Mutations at the interface of a minibinder with a mannitol-specific enzyme IIA component

The starting design was a 63-residue minibinder modelled with its first and fourth helices against the mannitol-specific phosphotransferase enzyme IIA component of Bacillus subtilis. All structures and outcomes were computed, and none was measured by experiment.

Target sequence: MQVLAKENIKLNQTVSSKEEAIKLAGQTLIDNGYVTEDYISKMFEREETSSTFMGNFIAIPHGTEEAKSEVLHSGISIIQIPEGVEYGEGNTAKVVFGIAGKNNEHLDILSNIAIICSEEENIERLISAKSEEDLIAIFNEVN

Starting design: MSAFNRYPFNVLNVFGVDPGDEEFQRDAPEVIALYNRIRASDSLREQIRLLKEMLAKLKAYLR

Predicted complex (target, then binder):
């Protein structure tokens, strides 16, 4: 099963809250067979310890370490929210990555996203992408 | 703009570590050294290069 496929990407979404953004990112992983239904609750547990807002309009919600039994396959969901959503502490998220993975794959996934999103040009590309293929291409360029 | 000034801190927090924690500072001195070099740098290109190095060390520590 591919870590990132077109079915994992939701373009041009509008959500009204941080909680809706996290639910949509997790539900996309559920719907495509990456995680069990319980994974969303583990994502909220993780968010309670500290925010998953990474900066540059990017958030990367994922589950706790105890959630590894809920992960069926490593995967990334991408929720593009061009108008933004409040993500706590005055932060605005415009791209939300839902992440599930084994320890080693989880670490590599988070690292790749952090590197991509360290560059403002890539942030602009993520926010303004018009197709799922354009988003996938950004990730393929890093590898 | 203020988001980038906090970027290396936010990245470490996403990985579940706190650079201000004394136990972490003792256990992962190479990560802390790179974190501090990123914050001291005035060059975005250097900051991104150091970020990549910091992430490599962090992954090794967490594995």
């Amino acid at each position: 099963m591919q870590v990132l496929a077109k079915e994992n990407i939701k373009l041009n979404q509008t959500v009204s809250s941080k909680e809706e953004a996290i639910k949509l990112a997790g539900q996309t992983l559920i719907d495509n067979g990456y995680v069990t239904e319980d994974y969303i609750s583990k994502m909220f547990e993780r968010e309670e310890t500290s925010s998953t807002f990474m900066g540059n309009f990017i958030a990367i919600p994922h589950g706790t370490e105890e959630a590894k039994s809920e992960v069926l396959h490593s995967g990334i969901s991408i929720i593009q929210i061009p108008e933004g959503v409040e993500y706590g502490e005055g932060n605005t998220a415009k791209v939300v990555f839902g992440i599930a993975g084994k320890n080693n794959e989880h670490l590599d996934i988070l690292s790749n996203i952090a590197i991509i999103c360290s560059e403002e040009e890539n942030i602009e590309r993520l926010i303004s992408a018009k197709s799922e293929e354009d988003l996938i291409a950004i990730f393929n360029e890093v590898n | 703009m203020s988001a980038f000034n906090r970027y290396p801190f936010n990245v470490l927090n996403v990985f579940g570590v706190d650079p201000g924690d004394e136990e972490f500072q003792r256990d992962a001195p190479e990560v802390i050294a790179l974190y501090n070099r990123i914050r001291a740098s005035d060059s975005l290109r250097e900051q991104i290069r150091l970020l990549k190095e910091m992430l490599a060390k962090l992954k090794a520590y967490l594995r």

On binder helix 1, Y7 lay against target M54, C117 and S118 and hydrogen-bonded to the target backbone at A114 and S118. Binder N10, V11 and V14 gathered around target M54, the backbone of N13 and V14 bonded to target R46, and binder F15 covered target L107, L110 and S111. Binder I48, K52, L55, K59 and L62, on helix 4, followed the target surface from E119 to L107, while binder K59 and R63 formed salt bridges with target D108.

Each candidate was compared with the parent sequence, the best design up to that point. Residues below belong to the binder unless assigned to the target.

The first candidate carried N10→F + F15→Q + I48→E, and predicted binding dropped sharply. The binder could not be placed reliably. Glutamine may have been too polar for the target leucines that F15 had covered, and glutamate at position 48 may have repelled target E119, but the effects were not separable.

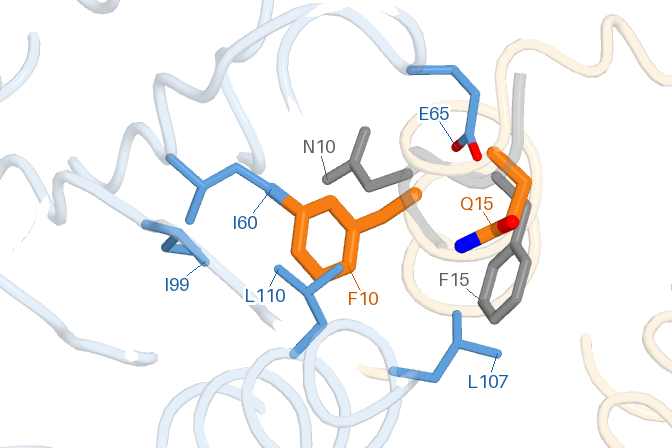
N10→F and F15→Q are shown with the old binder laid onto the new pose, old side chains in gray, new ones in orange, and target I60, E65, I99, L107 and L110 in blue. Each close-up shows one of several predicted models, with close polar atoms joined by dashes; the text goes by what most predictions agree on, which may be fewer bonds.

For Y7→F + L55→Q + K59→R, computed binding was greatly weakened relative to the parent sequence. No dependable arrangement emerged. Phenylalanine lacks tyrosine's hydrogen-bonding hydroxyl, and glutamine is a polar substitute for the leucine that had rested on target S111 and I115. Either could have contributed.

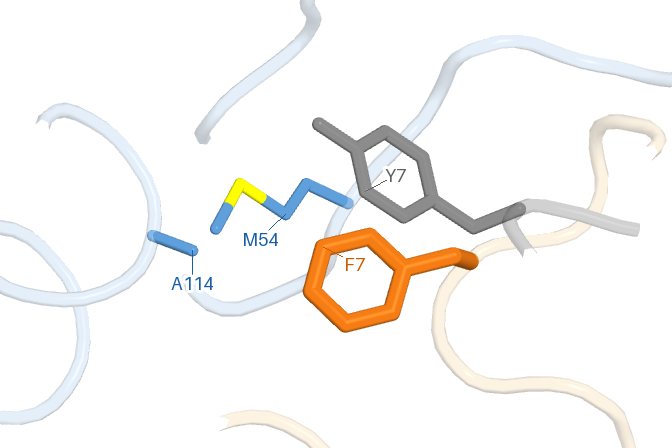
Y7→F is shown near target M54 and A114, with the old binder laid onto the new pose.

V14→I + L55→V + K59→H yielded a much looser predicted binder. Its position on the target was uncertain. Histidine, shorter than lysine and mostly neutral, was unlikely to preserve the salt bridge to target D108, while the other mutations changed the size of hydrophobic side chains on both contacting helices.

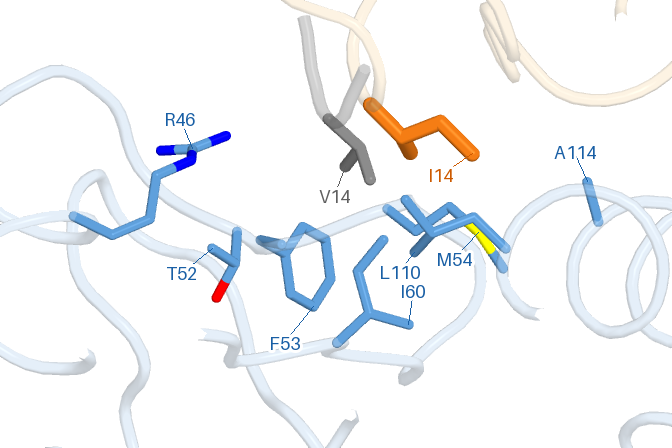
V14→I is shown among target R46, T52, M54 and I60.

With V11→L + V14→Y + R63→S introduced, modelled affinity fell steeply. No new contacts could be trusted. Enlarging both valines may have crowded the surface around target M54, and serine lacked the charge with which R63 had paired with target D108.

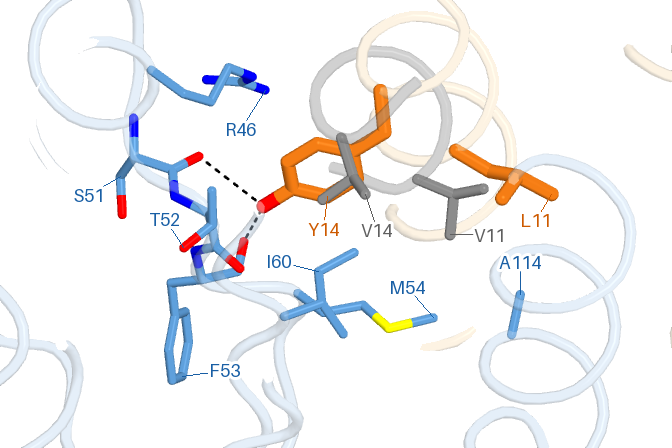
V14→Y and V11→L are shown with target T52, M54, I60 and A114.

A binder carrying A3→T + V14→T + L62→Y was expected to have far lower affinity. It, too, lacked a reliable placement. A3 had made no lasting contact, so the likelier causes were the hydroxyl introduced near target M54 and I60 or the bulkier ring near target L107. The starting design remained the parent sequence.

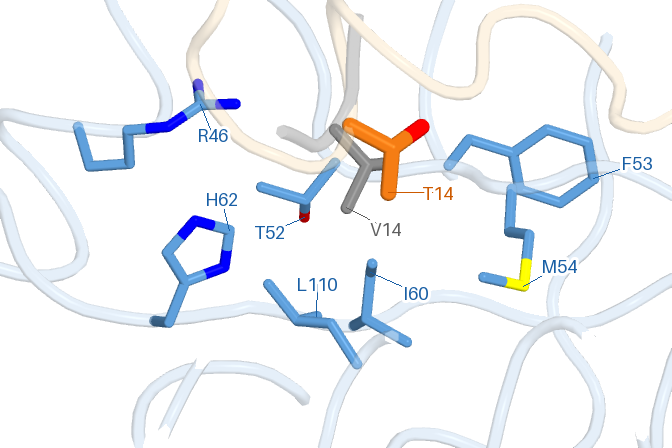
V14→T is shown beside target T52, M54, I60 and H62.

The next candidate carried F9→K + R39→K + S43→D, and predicted binding rose. None of these positions touched the target steadily before or after, although the V14 backbone gained a hydrogen bond to target H62. Direct contacts at the mutated sites did not explain the gain. All three mutations were carried forward.

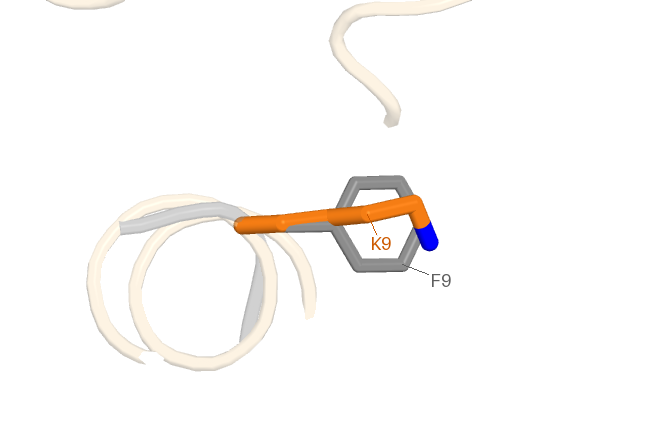
F9→K is shown with no target residue close enough to be drawn.

For F4→S + Y7→F + G16→Q, computed binding was weakened relative to the new parent sequence. F7 kept the ring contacts of tyrosine but lost the hydrogen bonds to the target backbone at A114 and S118, suggesting that the hydroxyl mattered. However, S4 also gave up the contact F4 had made with target S118, and V11 and V14 left target M54. Closer contact between Q16 and target R46 evidently did not compensate.

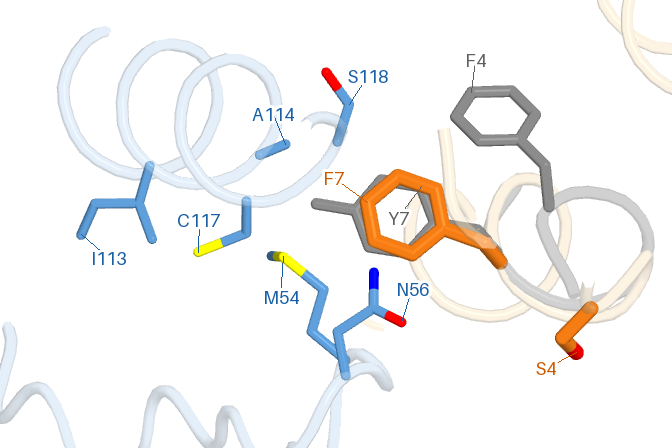
Y7→F and F4→S are shown with target M54, A114, C117 and S118.

Y7→V + V14→L + K59→S gave a far looser binder in the prediction. The complex had no well-defined geometry. Removing the tyrosine ring and hydroxyl together with the lysine charge facing target D108 probably undermined both contacting helices, leaving the effect of L14 unknown.

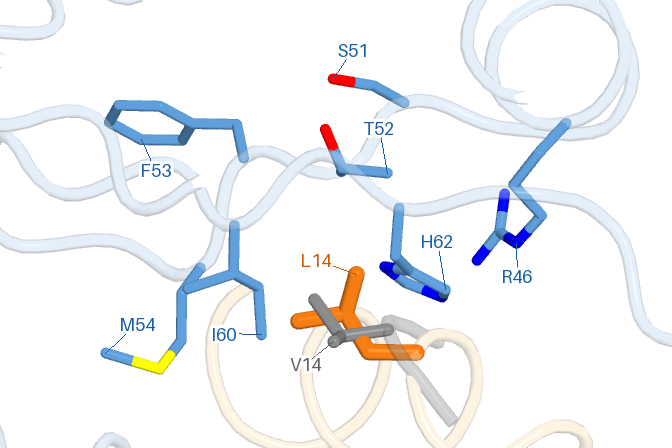
V14→L is shown among target R46, T52, M54 and I60.

With N5→A + L12→V introduced, modelled affinity fell sharply. Neither position contacted the target steadily in either form, yet Y7 lost its contacts with target M54 and C117 and its hydrogen bond to target A114. An indirect shift of helix 1 was a possible cause, despite new bonds from M1 to target N56 and E120.

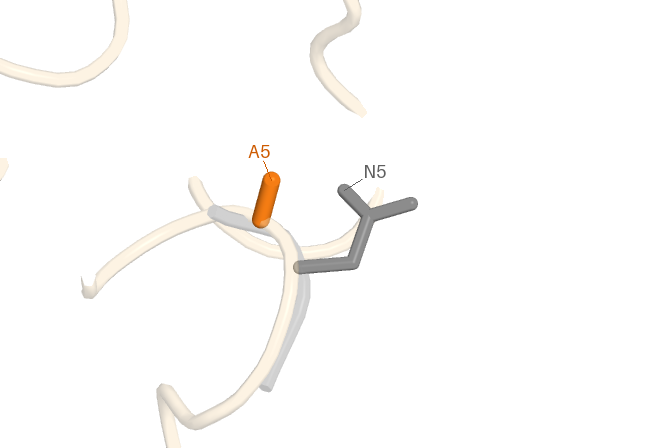
N5→A is shown with no target residue within drawing distance.

A binder carrying R45→E + K52→R + K59→R was expected to have lower affinity. R52 still met target I115, and R59 kept the salt bridge to target D108 while adding a hydrogen bond to target S111. Position 45 stayed out of contact. The V14 backbone lost its bond to target H62, but the contacts offered no clear explanation.

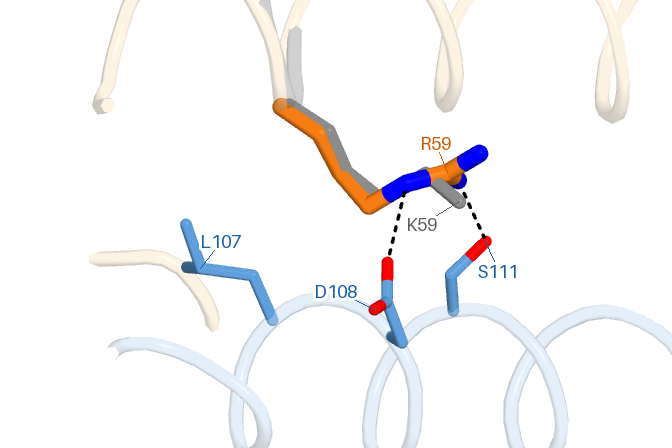
K59→R is shown with target L107, D108 and S111.

When F4→N + N10→Q was tried, predicted binding held about steady. N4 lost contact with target S118, and Q10 stayed against target M54 without the hydrogen bond that N10 made to its backbone. New contacts from M1 and S2 to target N56, C117 and S118 may have offset these losses. The parent sequence was retained.

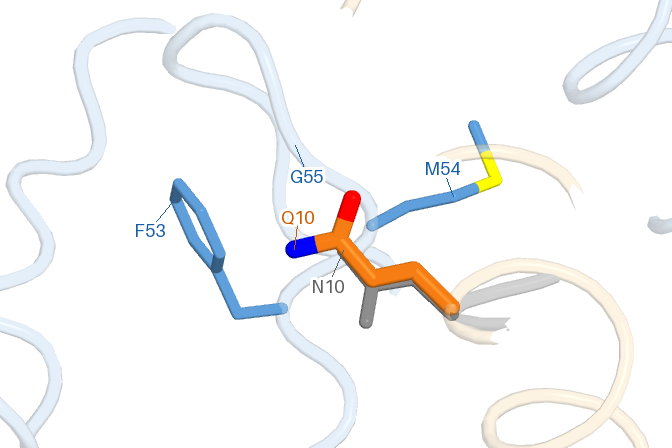
N10→Q is shown beside target F53, M54 and G55.

For F4→N + R45→Y + K52→I, computed binding was much weaker than that of the parent sequence. The binder sat differently, with the formerly uninvolved position 45 now meeting target T52, F53 and I60. Position 52 moved from target I115 to A114, and position 4 left target S118. The tyrosine may have favored a poorer arrangement by competing for the patch used by helix 1.

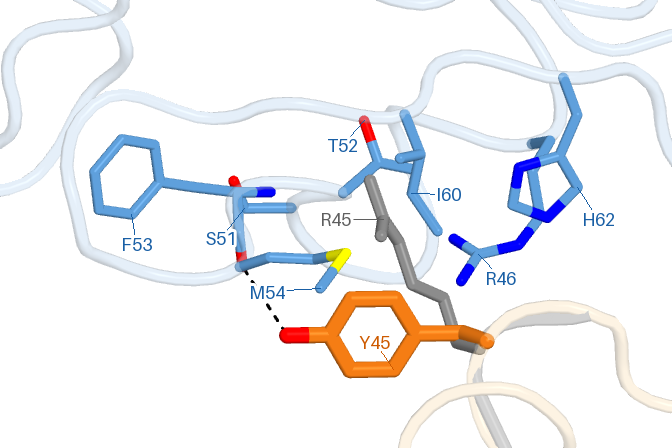
R45→Y is shown near target T52, F53 and I60, with the old binder laid onto the new pose.

V14→A + K59→R + Y61→F yielded a looser predicted binder. A14 kept its backbone hydrogen bonds and its contact with target I60 but no longer reached target T52 or M54, so a methyl group may have underfilled the site. R59 again added a bond to target S111 in a candidate that fared worse, and position 61 remained off the interface.

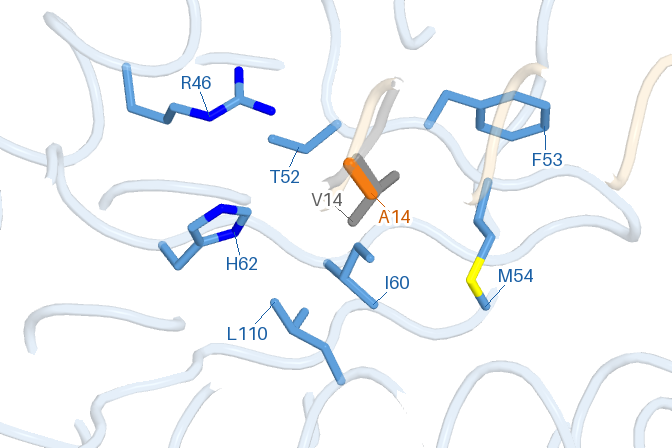
V14→A is shown among target R46, T52, M54, I60 and H62.

With N5→G + G20→D + Y61→F introduced, modelled affinity rose. These positions had no lasting target contacts before or after, and the unchanged interface left the gain unexplained. An effect on the binder's own conformation was possible. This candidate became the parent sequence.

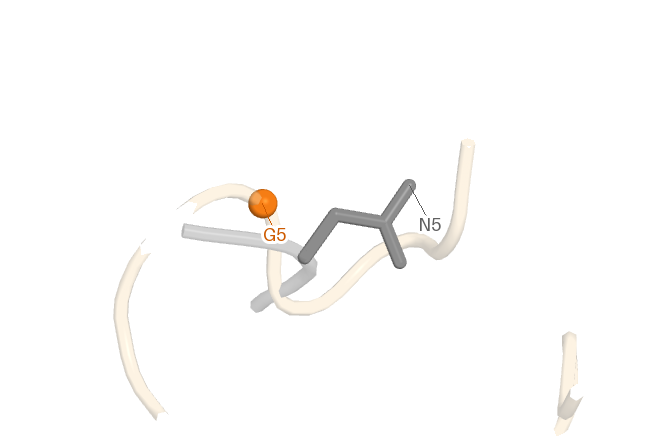
N5→G is shown with no target residue near enough to appear.

A binder carrying P8→T + L51→F was expected to have slightly higher affinity. L51 had only grazed target A114 and S118, whereas the larger ring rested against both and against target I115, plausibly burying more nonpolar surface. T8 made no steady contact, though replacing proline could have affected helix 1. Hydrogen bonds from N10 to target M54 and from V14 to target H62 were lost. Both mutations were kept.

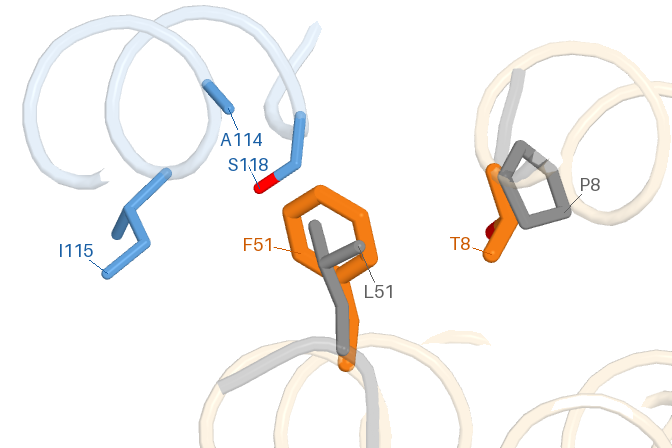
L51→F and P8→T are shown with target A114, I115 and S118.

When V14→K + I48→H was tried, predicted binding stayed about level. K14 still lay against target T52 and I60, presumably through its aliphatic stem, and traded the bond to target R46 for bonds to the target backbone at S51 and F53. H48 stayed on target E119 and bonded to the backbone of target S118. Lost packing of Y7 and N10 against target M54 may have cancelled these gains, and neither mutation was kept.

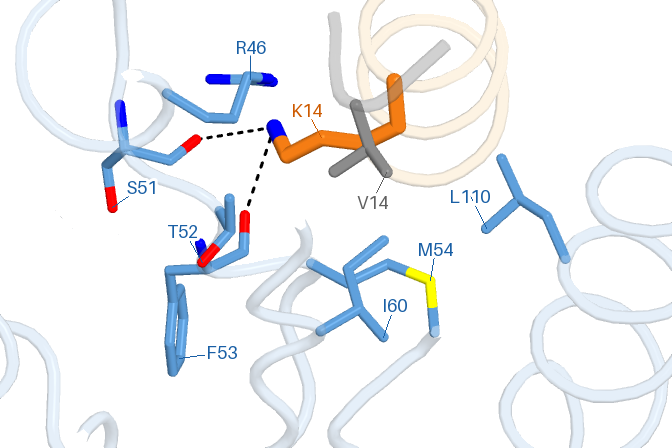
V14→K is shown among target R46, S51, T52, F53 and I60.

For Y7→L + V14→W + K52→M, computed binding was weakened relative to the parent sequence. The binder shifted, so that L7 occupied the former V14 site at target T52 and I60, and W14 moved toward target H62, E65, I99, H106 and L110. M52 touched target A114 as well as I115. Loss of the tyrosine's hydrogen bonds and the bulk of tryptophan may together have displaced helix 1.

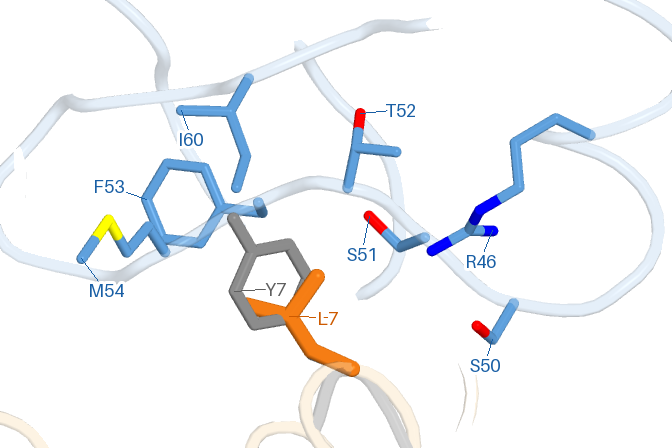
Y7→L is shown near target T52, M54 and I60, with the old binder laid onto the new pose.

K9→D + R49→E + F51→L yielded a binder predicted to be roughly equivalent to the parent sequence. Positions 9 and 49 stayed off the interface, and L51 again only brushed target A114 and S118. New contacts of Y7, N10 and N13 with target N56, M54 and S50, respectively, may have balanced the loss of the ring. The parent sequence was retained.

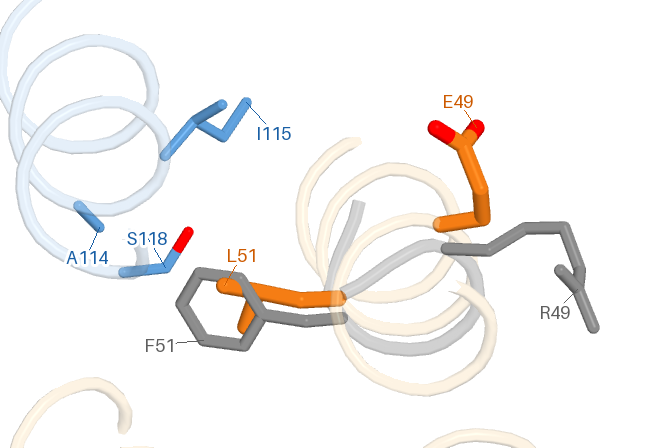
F51→L and R49→E are shown with target A114, I115 and S118.

The best design overall carried N5→G + P8→T + F9→K + G20→D + R39→K + S43→D + L51→F + Y61→F. It was predicted to bind far better than the starting design, and its interface was modelled with confidence.

Final design: MSAFGRYTKNVLNVFGVDPDDEEFQRDAPEVIALYNRIKASDDLREQIRLFKEMLAKLKAFLR

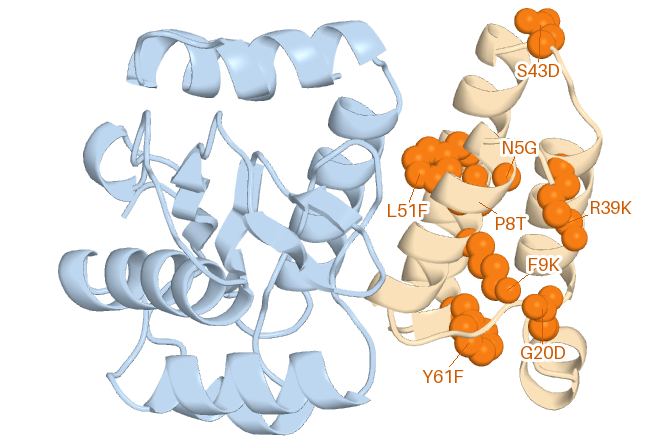
The whole final complex is shown with the target in pale blue, the binder in pale orange and the side chains that differ from the start as orange spheres.

The predictions favored preserving the original contact face. On helix 1, this meant tyrosine at position 7, with a ring for target M54 and a hydroxyl for the target backbone, supported by F4, N10 and N13. It also meant compact hydrophobic residues at positions 11 and 14, and phenylalanine at 15 over target L107 and L110. Lysine at 14 was tolerated alongside H48. On helix 4, the favored pattern was hydrophobic side chains at 48, 51, 55 and 62 and lysine at 52 against target I115, with positive charges from K59 and the terminal R63 facing target D108. Phenylalanine at 51 appeared to be at most a modest advantage, and the clearer gains came from positions outside the interface.

The predictions disfavored candidates that removed the Y7 hydroxyl, put alanine or a large aromatic residue at 14, made 15 or 55 polar, or removed a positive charge near target D108. Every candidate with arginine at 59 also fared worse. Because mutations always came in groups, these preferences for individual positions remain inferences.